# Substitutions in a nanobody against a metal-dependent transcriptional regulator

The starting design is a nanobody (VHH) that sits against a largely helical surface of its target, a metal-dependent transcriptional regulator. Structures and outcomes alike are computed from models of the binding interface, not measured.

Target: MDTLLTKRERDCLIAIGDNSAEFPIRLVDLSRIMHIKPPSAIEILKKLEKYNFVARKDGMVVLTADGMEEYHKLLTSHRLFETLFVRMGIDEEKACEEVSSFDFMMEEKTVMDIMAGMGMPKVCPHGKPISDENMH

Starting design: QVQLQESGGGLVQAGGSLRLSCVASGRTSNMKSFVWFRQAPGKERKFVAAIKGENTNYAESVKGRFTISRDNAKNTVHLQMNSLKPEDTAVYYCHSRRGWGSPSYWGKGTQVTVSS

Numbering is sequential along each chain and follows no antibody scheme. In the binder's CDR1 and CDR3 loops, Arg27, Lys32, Arg97 and Arg98 form salt bridges with acidic target residues, while Trp100 rests against target Asp11, Ile14, Ala15, Ile33 and Met34. CDR2 and the framework cover target Phe23, Arg32, Ile33 and His35.

Each step modifies the template, the best design so far, and its substitutions carry forward only if predicted binding improves.

## Step 1: p.Asn30Ser/p.Ala50Thr/p.Gly53Asp

With p.Asn30Ser/p.Ala50Thr/p.Gly53Asp in place, predicted binding rises, and this variant becomes the template. In CDR2, Ala50 only grazes target His35, whereas Thr50 lies against it and forms a hydrogen bond, although binder Asn55 loses its own contact there. Ser30 keeps the contact with target Glu93, and position 53 has no lasting partner. The threonine hydroxyl is a plausible contributor, but its effect is not isolated.

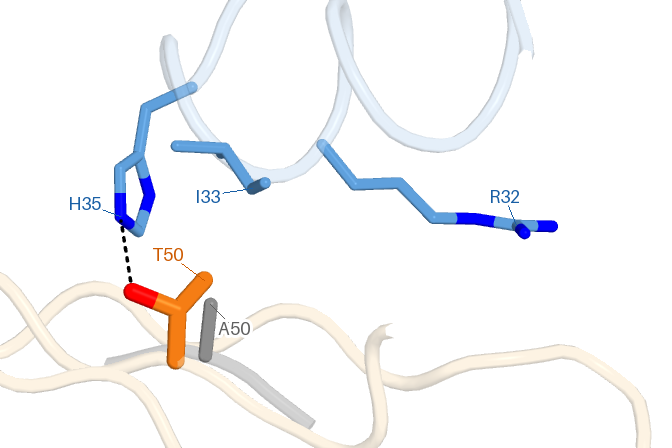
The p.Ala50Thr site, with the old side chain in gray, the new one in orange, and target Arg32, Ile33 and His35 in blue. In every panel, a dashed line is a polar contact in that particular model; a bond that most other predictions lack is treated as absent in the text.

## Step 2: p.Arg27Val/p.Gly99Gln/p.Gly101Asp

The combination p.Arg27Val/p.Gly99Gln/p.Gly101Asp is predicted to hurt binding. Val27 gives up the salt bridge to target Glu92. In CDR3, Gln99 reaches target Cys96, but Asp101 loses a backbone hydrogen bond to target Arg79 and sits near target Glu82. The pose shifts, and a poorer charge match with this acidic patch may explain the loss.

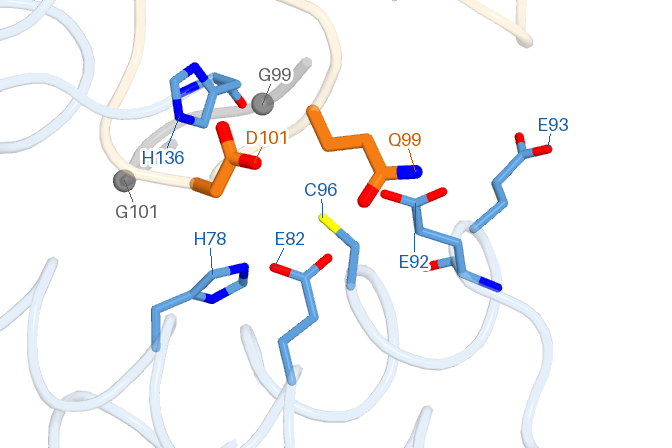
The p.Gly101Asp/p.Gly99Gln sites with target His78, Glu82, Glu92 and Cys96, the old binder overlaid on the new pose.

## Step 3: p.Lys52Arg/p.Arg98Tyr/p.Trp100Leu

The expected result of p.Lys52Arg/p.Arg98Tyr/p.Trp100Leu is a large loss in affinity. Tyr98 trades salt bridges with target Glu82 and Glu92 for contact with His126, and the smaller Leu100 no longer reaches target Ile33 or Met34. Arg52 adds a hydrogen bond to the target Met34 backbone, apparently too little to offset the lost charge pairing and hydrophobic coverage.

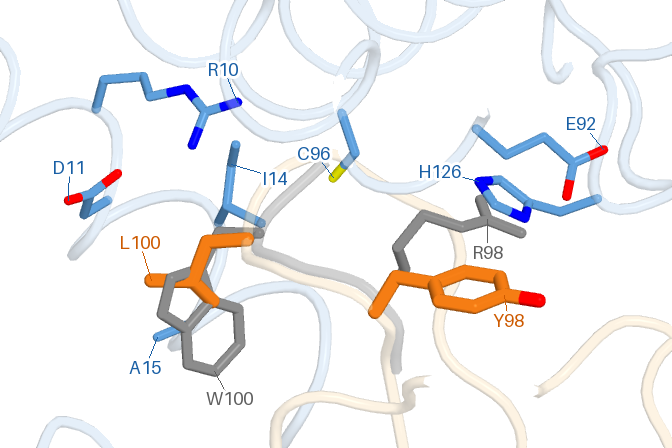
The p.Trp100Leu/p.Arg98Tyr sites with target Asp11, Ile14, Ala15, Glu92 and His126.

## Step 4: p.Ile51Leu/p.Arg98Gln/p.Gly99Asp/p.Pro103Ser

The computed outcome of p.Ile51Leu/p.Arg98Gln/p.Gly99Asp/p.Pro103Ser is essentially no change in binding. Gln98 loses the arginine's salt bridges but hydrogen-bonds to target His126, which Ser103 also contacts. Leu51 stays marginal, and Asp99 finds no partner. The new contacts may balance the lost ones, suggesting that position 98 need not be charged.

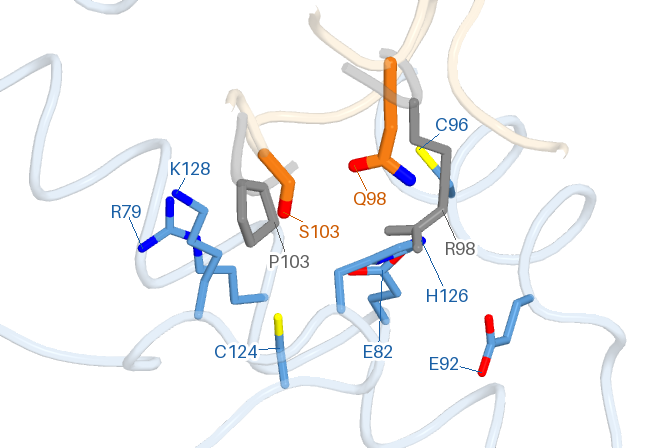
The p.Arg98Gln/p.Pro103Ser sites with target Arg79, Glu82, Glu92, Cys96 and His126.

## Step 5: p.Ser30Arg/p.Arg97Ile/p.Gly101Asn

Relative to the template, p.Ser30Arg/p.Arg97Ile/p.Gly101Asn weakens the modelled association. Arg30 gains a salt bridge to target Glu82, but Ile97 loses the one to target Asp18 and scarcely reaches that residue. Asn101 drops the backbone hydrogen bond to target Arg79. As in step 2, replacing Gly101 accompanies a shifted pose, so the loop may depend on glycine's flexibility.

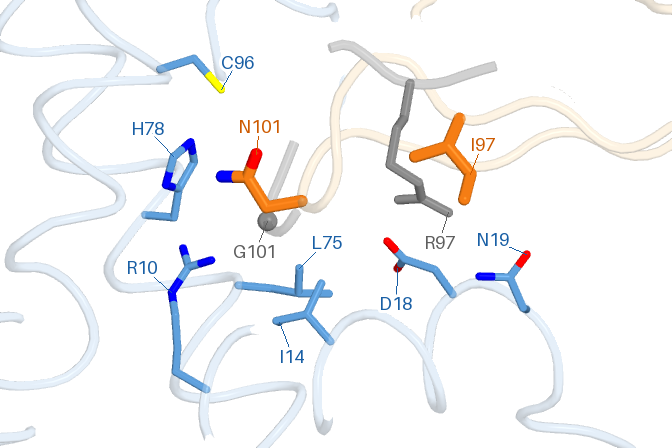
The p.Gly101Asn/p.Arg97Ile sites with target Asp18, Asn19 and His78.

## Step 6: p.Arg97Leu/p.Ser102Gly

Predicted binding by the p.Arg97Leu/p.Ser102Gly variant surpasses that of the template, which it replaces. Leu97 stays against target Asp18 without a salt bridge, and Gly102 gives up serine's hydrogen bonds to target His78 and Glu82. Meanwhile, binder Val35 gains contact with target Ile33, and binder Phe37 with target Asn19 and Phe23. A less bulky CDR3 may let the framework settle closer, outweighing the lost polar bonds.

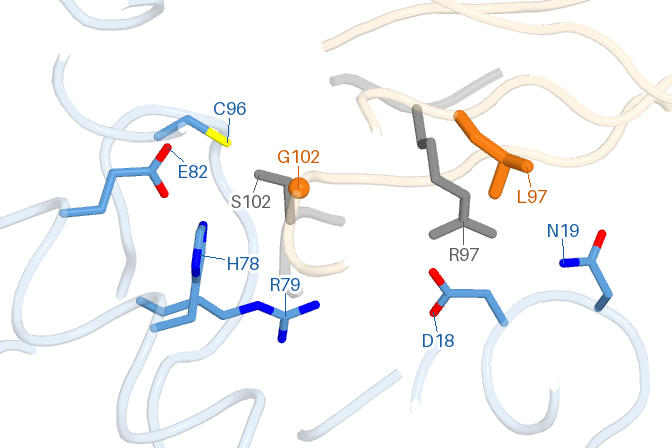
The p.Ser102Gly/p.Arg97Leu sites with target Asp18, Asn19, His78 and Glu82.

## Step 7: p.Ser30Ala/p.Asn57Gly/p.Pro103Ser

With p.Ser30Ala/p.Asn57Gly/p.Pro103Ser in place, predicted binding falls. In CDR2, Asn57 hydrogen-bonds to target His35 and the Arg32 backbone, and glycine keeps neither bond. Ser103 only brushes target His126 and Lys128, where the proline ring sits firmly. Either loss could matter, whereas position 30 remains peripheral.

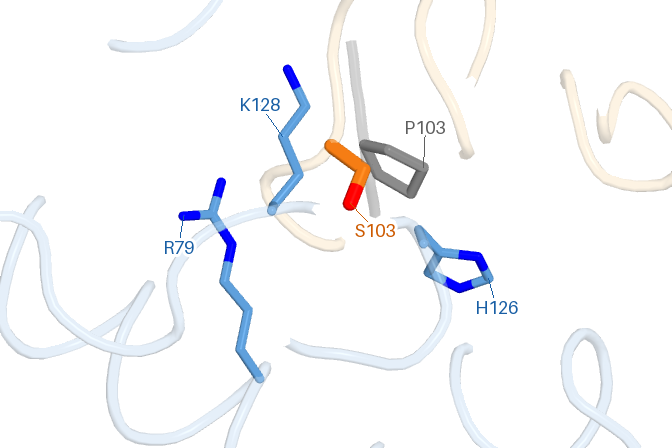
The p.Pro103Ser site with target Arg79, His126 and Lys128.

## Step 8: p.Ser30Ala/p.Lys32Glu/p.Gly102His

The combination p.Ser30Ala/p.Lys32Glu/p.Gly102His is predicted to hurt binding severely. Reversing the charge at CDR1 position 32 removes the salt bridge to target Glu93. His102 gains contact with target Cys96 and His126, but binder Leu97 leaves target Asp18, hinting that the added bulk disturbs CDR3. Ala30 has no lasting contact.

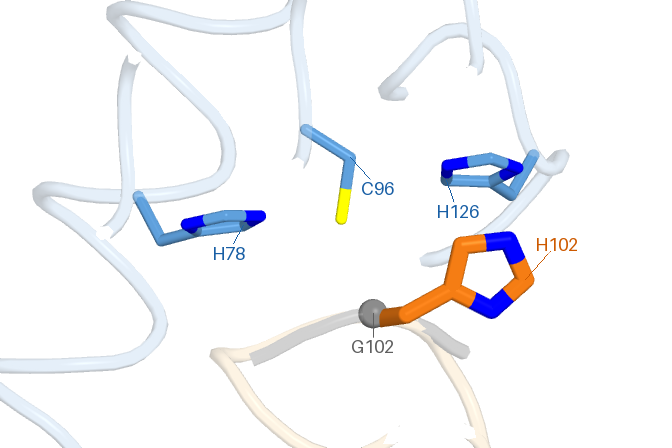
The p.Gly102His site with target His78, Cys96 and His126.

## Step 9: p.Tyr58Glu/p.Gly102His/p.Ser104Trp

The expected result of p.Tyr58Glu/p.Gly102His/p.Ser104Trp is a large drop in affinity. Glu58 keeps the backbone hydrogen bond to target Arg32. Trp104 loses its backbone bond to target Lys128, while His102 gains one. Binder Trp100 also lifts away from target Ile14 and Ala15, so the larger rings may displace the loop.

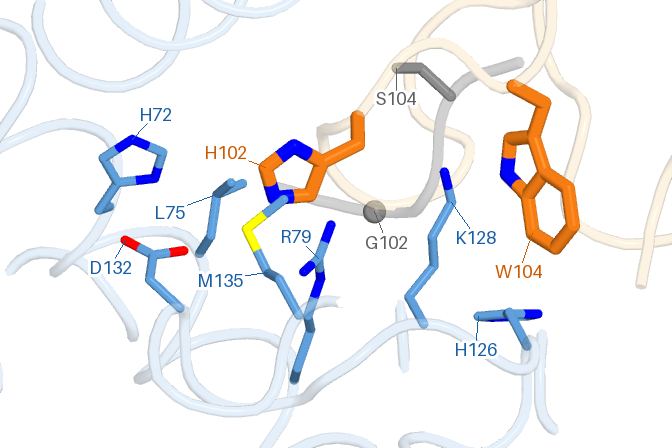
The p.Gly102His/p.Ser104Trp sites with target Leu75, Arg79, His126 and Lys128, the old binder overlaid on the new pose.

## Step 10: p.Asn55Asp/p.Asn57Lys

The computed outcome of p.Asn55Asp/p.Asn57Lys is roughly unchanged engagement of the target. Lys57 still lies against target Arg32 but loses the asparagine's hydrogen bonds. Binder Asp55 and Thr50 now bond to target His35, which suggests that other polar CDR2 residues can compensate.

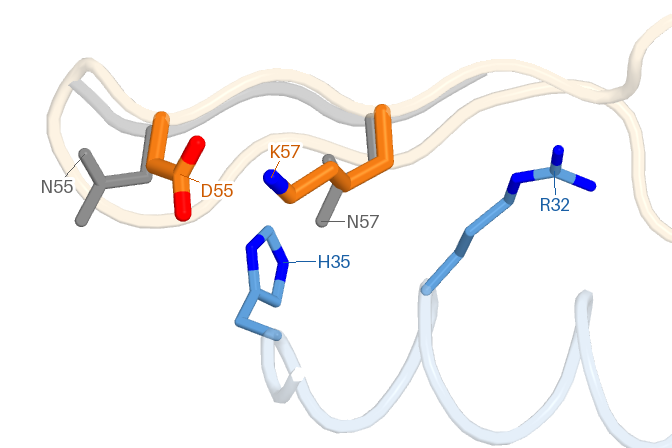
The p.Asn57Lys/p.Asn55Asp sites with target Arg32 and His35.

## Step 11: p.Tyr58Arg/p.Gly102Glu/p.Pro103Glu

Relative to the template, p.Tyr58Arg/p.Gly102Glu/p.Pro103Glu weakens the predicted association. Arg58 and Glu103 preserve their predecessors' contacts. Glu102 forms a salt bridge with target Arg10 but also approaches target Asp103, and binder Gly101 loses its backbone hydrogen bond to target His78. Repulsion and loop distortion may cost more than the new bridge provides.

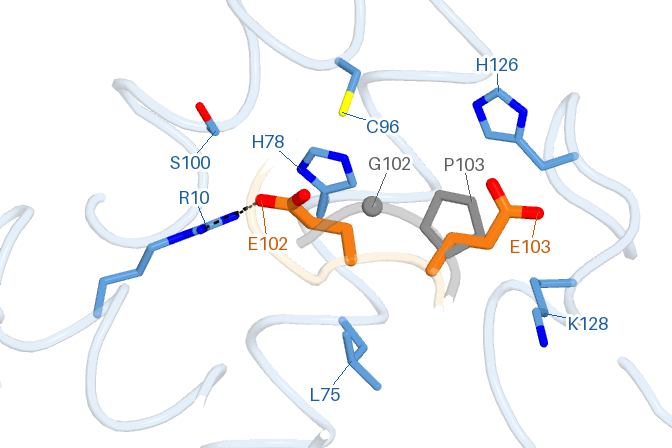
The p.Gly102Glu/p.Pro103Glu sites with target Arg10, His78, His126 and Lys128.

## Step 12: p.Thr50Ala/p.Gly102Ser

Modelled binding by the p.Thr50Ala/p.Gly102Ser variant trails far behind that of the template. Both substitutions restore starting residues, and both positions touch the target only lightly before and after. Elsewhere, binder Gly101 loses its bond to target His78, and binder Glu44 and His95 lose packing against target Pro24 and Asn19, respectively. Contacts at the substituted positions do not explain so large an effect.

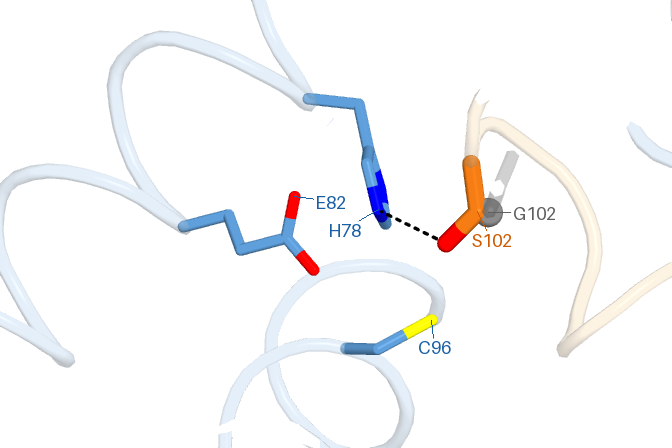
The p.Gly102Ser site with target His78, Glu82 and Cys96.

## Step 13: p.Asn57Leu/p.Gly102Arg

With p.Asn57Leu/p.Gly102Arg in place, predicted binding falls sharply. The modelled placement is too uncertain for new contacts to be assigned. Leucine cannot reproduce the side-chain hydrogen bonds of Asn57, and arginine may crowd target His78 and Cys96, but these explanations are conjecture.

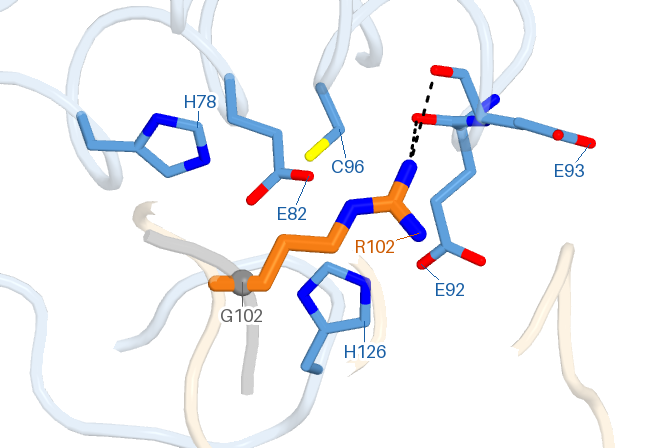
The p.Gly102Arg site with target His78, Glu82, Glu92 and Cys96.

## Step 14: p.Thr50Ala/p.Leu97Arg/p.Gly102Ser/p.Ser104Asp

The combination p.Thr50Ala/p.Leu97Arg/p.Gly102Ser/p.Ser104Asp is predicted to hurt binding greatly. Arg97 recovers its salt bridge to target Asp18, but Asp104 places a negative charge near that same residue and loses the backbone bond to target Lys128. Ala50 and Ser102 make only glancing contact. The framework contacts gained in step 6 disappear, consistent with their depending on positions 97 and 102.

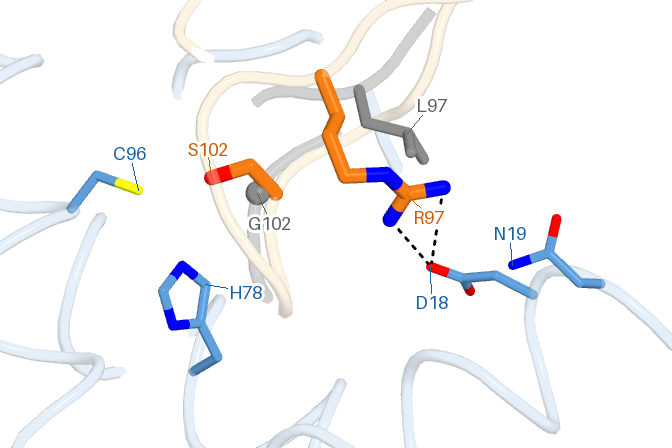
The p.Leu97Arg/p.Gly102Ser sites with target Asp18, Asn19, His78 and Cys96.

## Step 15: p.Arg27Tyr/p.Asn55Ser/p.Tyr105Asn

The expected result of p.Arg27Tyr/p.Asn55Ser/p.Tyr105Asn is much lower affinity. Tyr27 replaces the salt bridge to target Glu92 with packing and hydrogen bonds at Glu92 and His126, and Ser55 bonds to target His35. The shorter Asn105 hardly reaches target Lys128, and binder Trp100 loses its backbone bond to target Arg10. The added hydrogen bonds apparently cannot cover these losses.

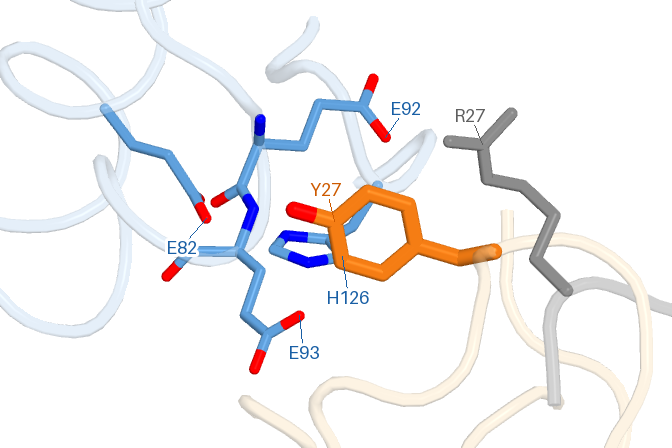
The p.Arg27Tyr site with target Glu82, Glu92, Glu93 and His126.

## Step 16: p.Tyr58Ile/p.Leu97Trp/p.Arg98Gln/p.Gly99Leu

The computed outcome of p.Tyr58Ile/p.Leu97Trp/p.Arg98Gln/p.Gly99Leu is improved binding, and this variant becomes the template. Where Leu97 rests only against target Asp18, the broad ring of Trp97 also covers Ala15, Asn19 and Ile33. Leu99, at a previously unengaged position, contacts target Asp11 and bonds through its backbone to Arg10.

Binder Trp100 leaves target Asp11 for Glu93 and Cys96 and gains a backbone bond to His78. Gln98 gives up the contact with target Glu93, and Ile58 keeps the backbone bond to target Arg32. Wider CDR3 coverage plausibly explains the gain, though no substitution is tested alone.

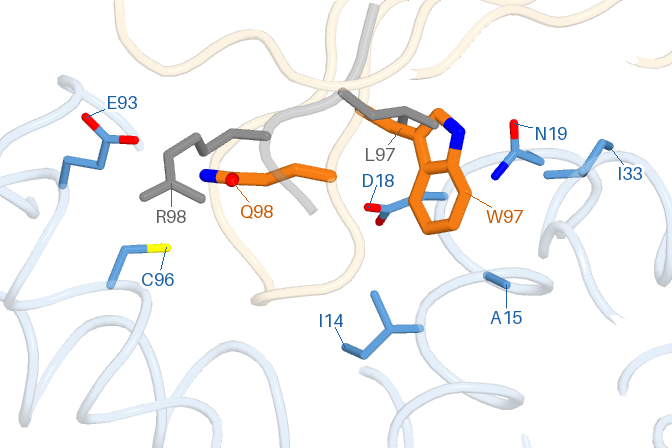
The p.Leu97Trp/p.Arg98Gln sites with target Ala15, Asp18, Asn19, Ile33 and Glu93.

## The final design

The best design comes from step 16 and is predicted to bind far better than the start, with a confidently modelled interface. It carries p.Asn30Ser/p.Ala50Thr/p.Gly53Asp/p.Tyr58Ile/p.Arg97Trp/p.Arg98Gln/p.Gly99Leu/p.Ser102Gly.

Final design: QVQLQESGGGLVQAGGSLRLSCVASGRTSSMKSFVWFRQAPGKERKFVATIKDENTNIAESVKGRFTISRDNAKNTVHLQMNSLKPEDTAVYYCHSWQLWGGPSYWGKGTQVTVSS

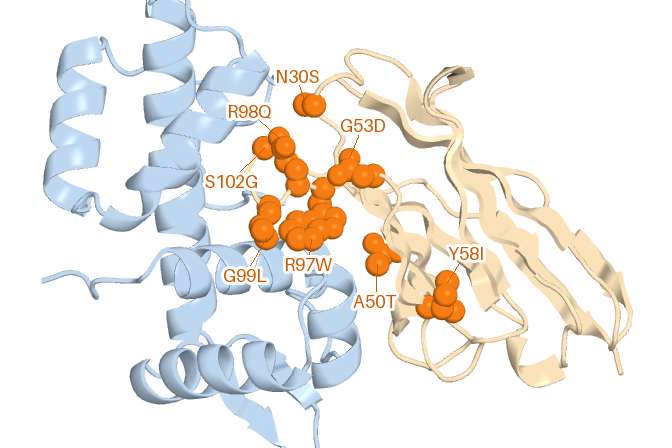
The final complex, with the target in pale blue, the binder in pale orange, and side chains that differ from the start as orange spheres.

## What the predictions favor

Because every step combines substitutions, preferences at single positions are inferences. In CDR3, the predictions favor large hydrophobic side chains: Trp97 against target Ala15, Asp18, Asn19 and Ile33, Leu99 against target Asp11, and Trp100 against the target helix bearing Glu93 and Cys96. They also favor glycine at binder positions 101 and 102, followed by Pro103, Ser104 and Tyr105 along target Lys128.

In CDR1, positive Arg27 and Lys32 suit target Glu92 and Glu93. CDR2 is best served by a hydrogen-bonding side chain such as Asn57 near target Arg32 and His35, while position 58 keeps its backbone bond with varied side chains. Aromatic framework residues complete the interface, Phe37 against target Asn19 and Phe23, and Phe47 against target Asp29, Arg32 and Ile33.

The predictions disfavor designs that remove the CDR1 positive charges, shrink Trp100, place acidic side chains near target Asp18, Glu82 or Asp103, or replace binder Gly101 or Gly102, even when the replacement adds a contact.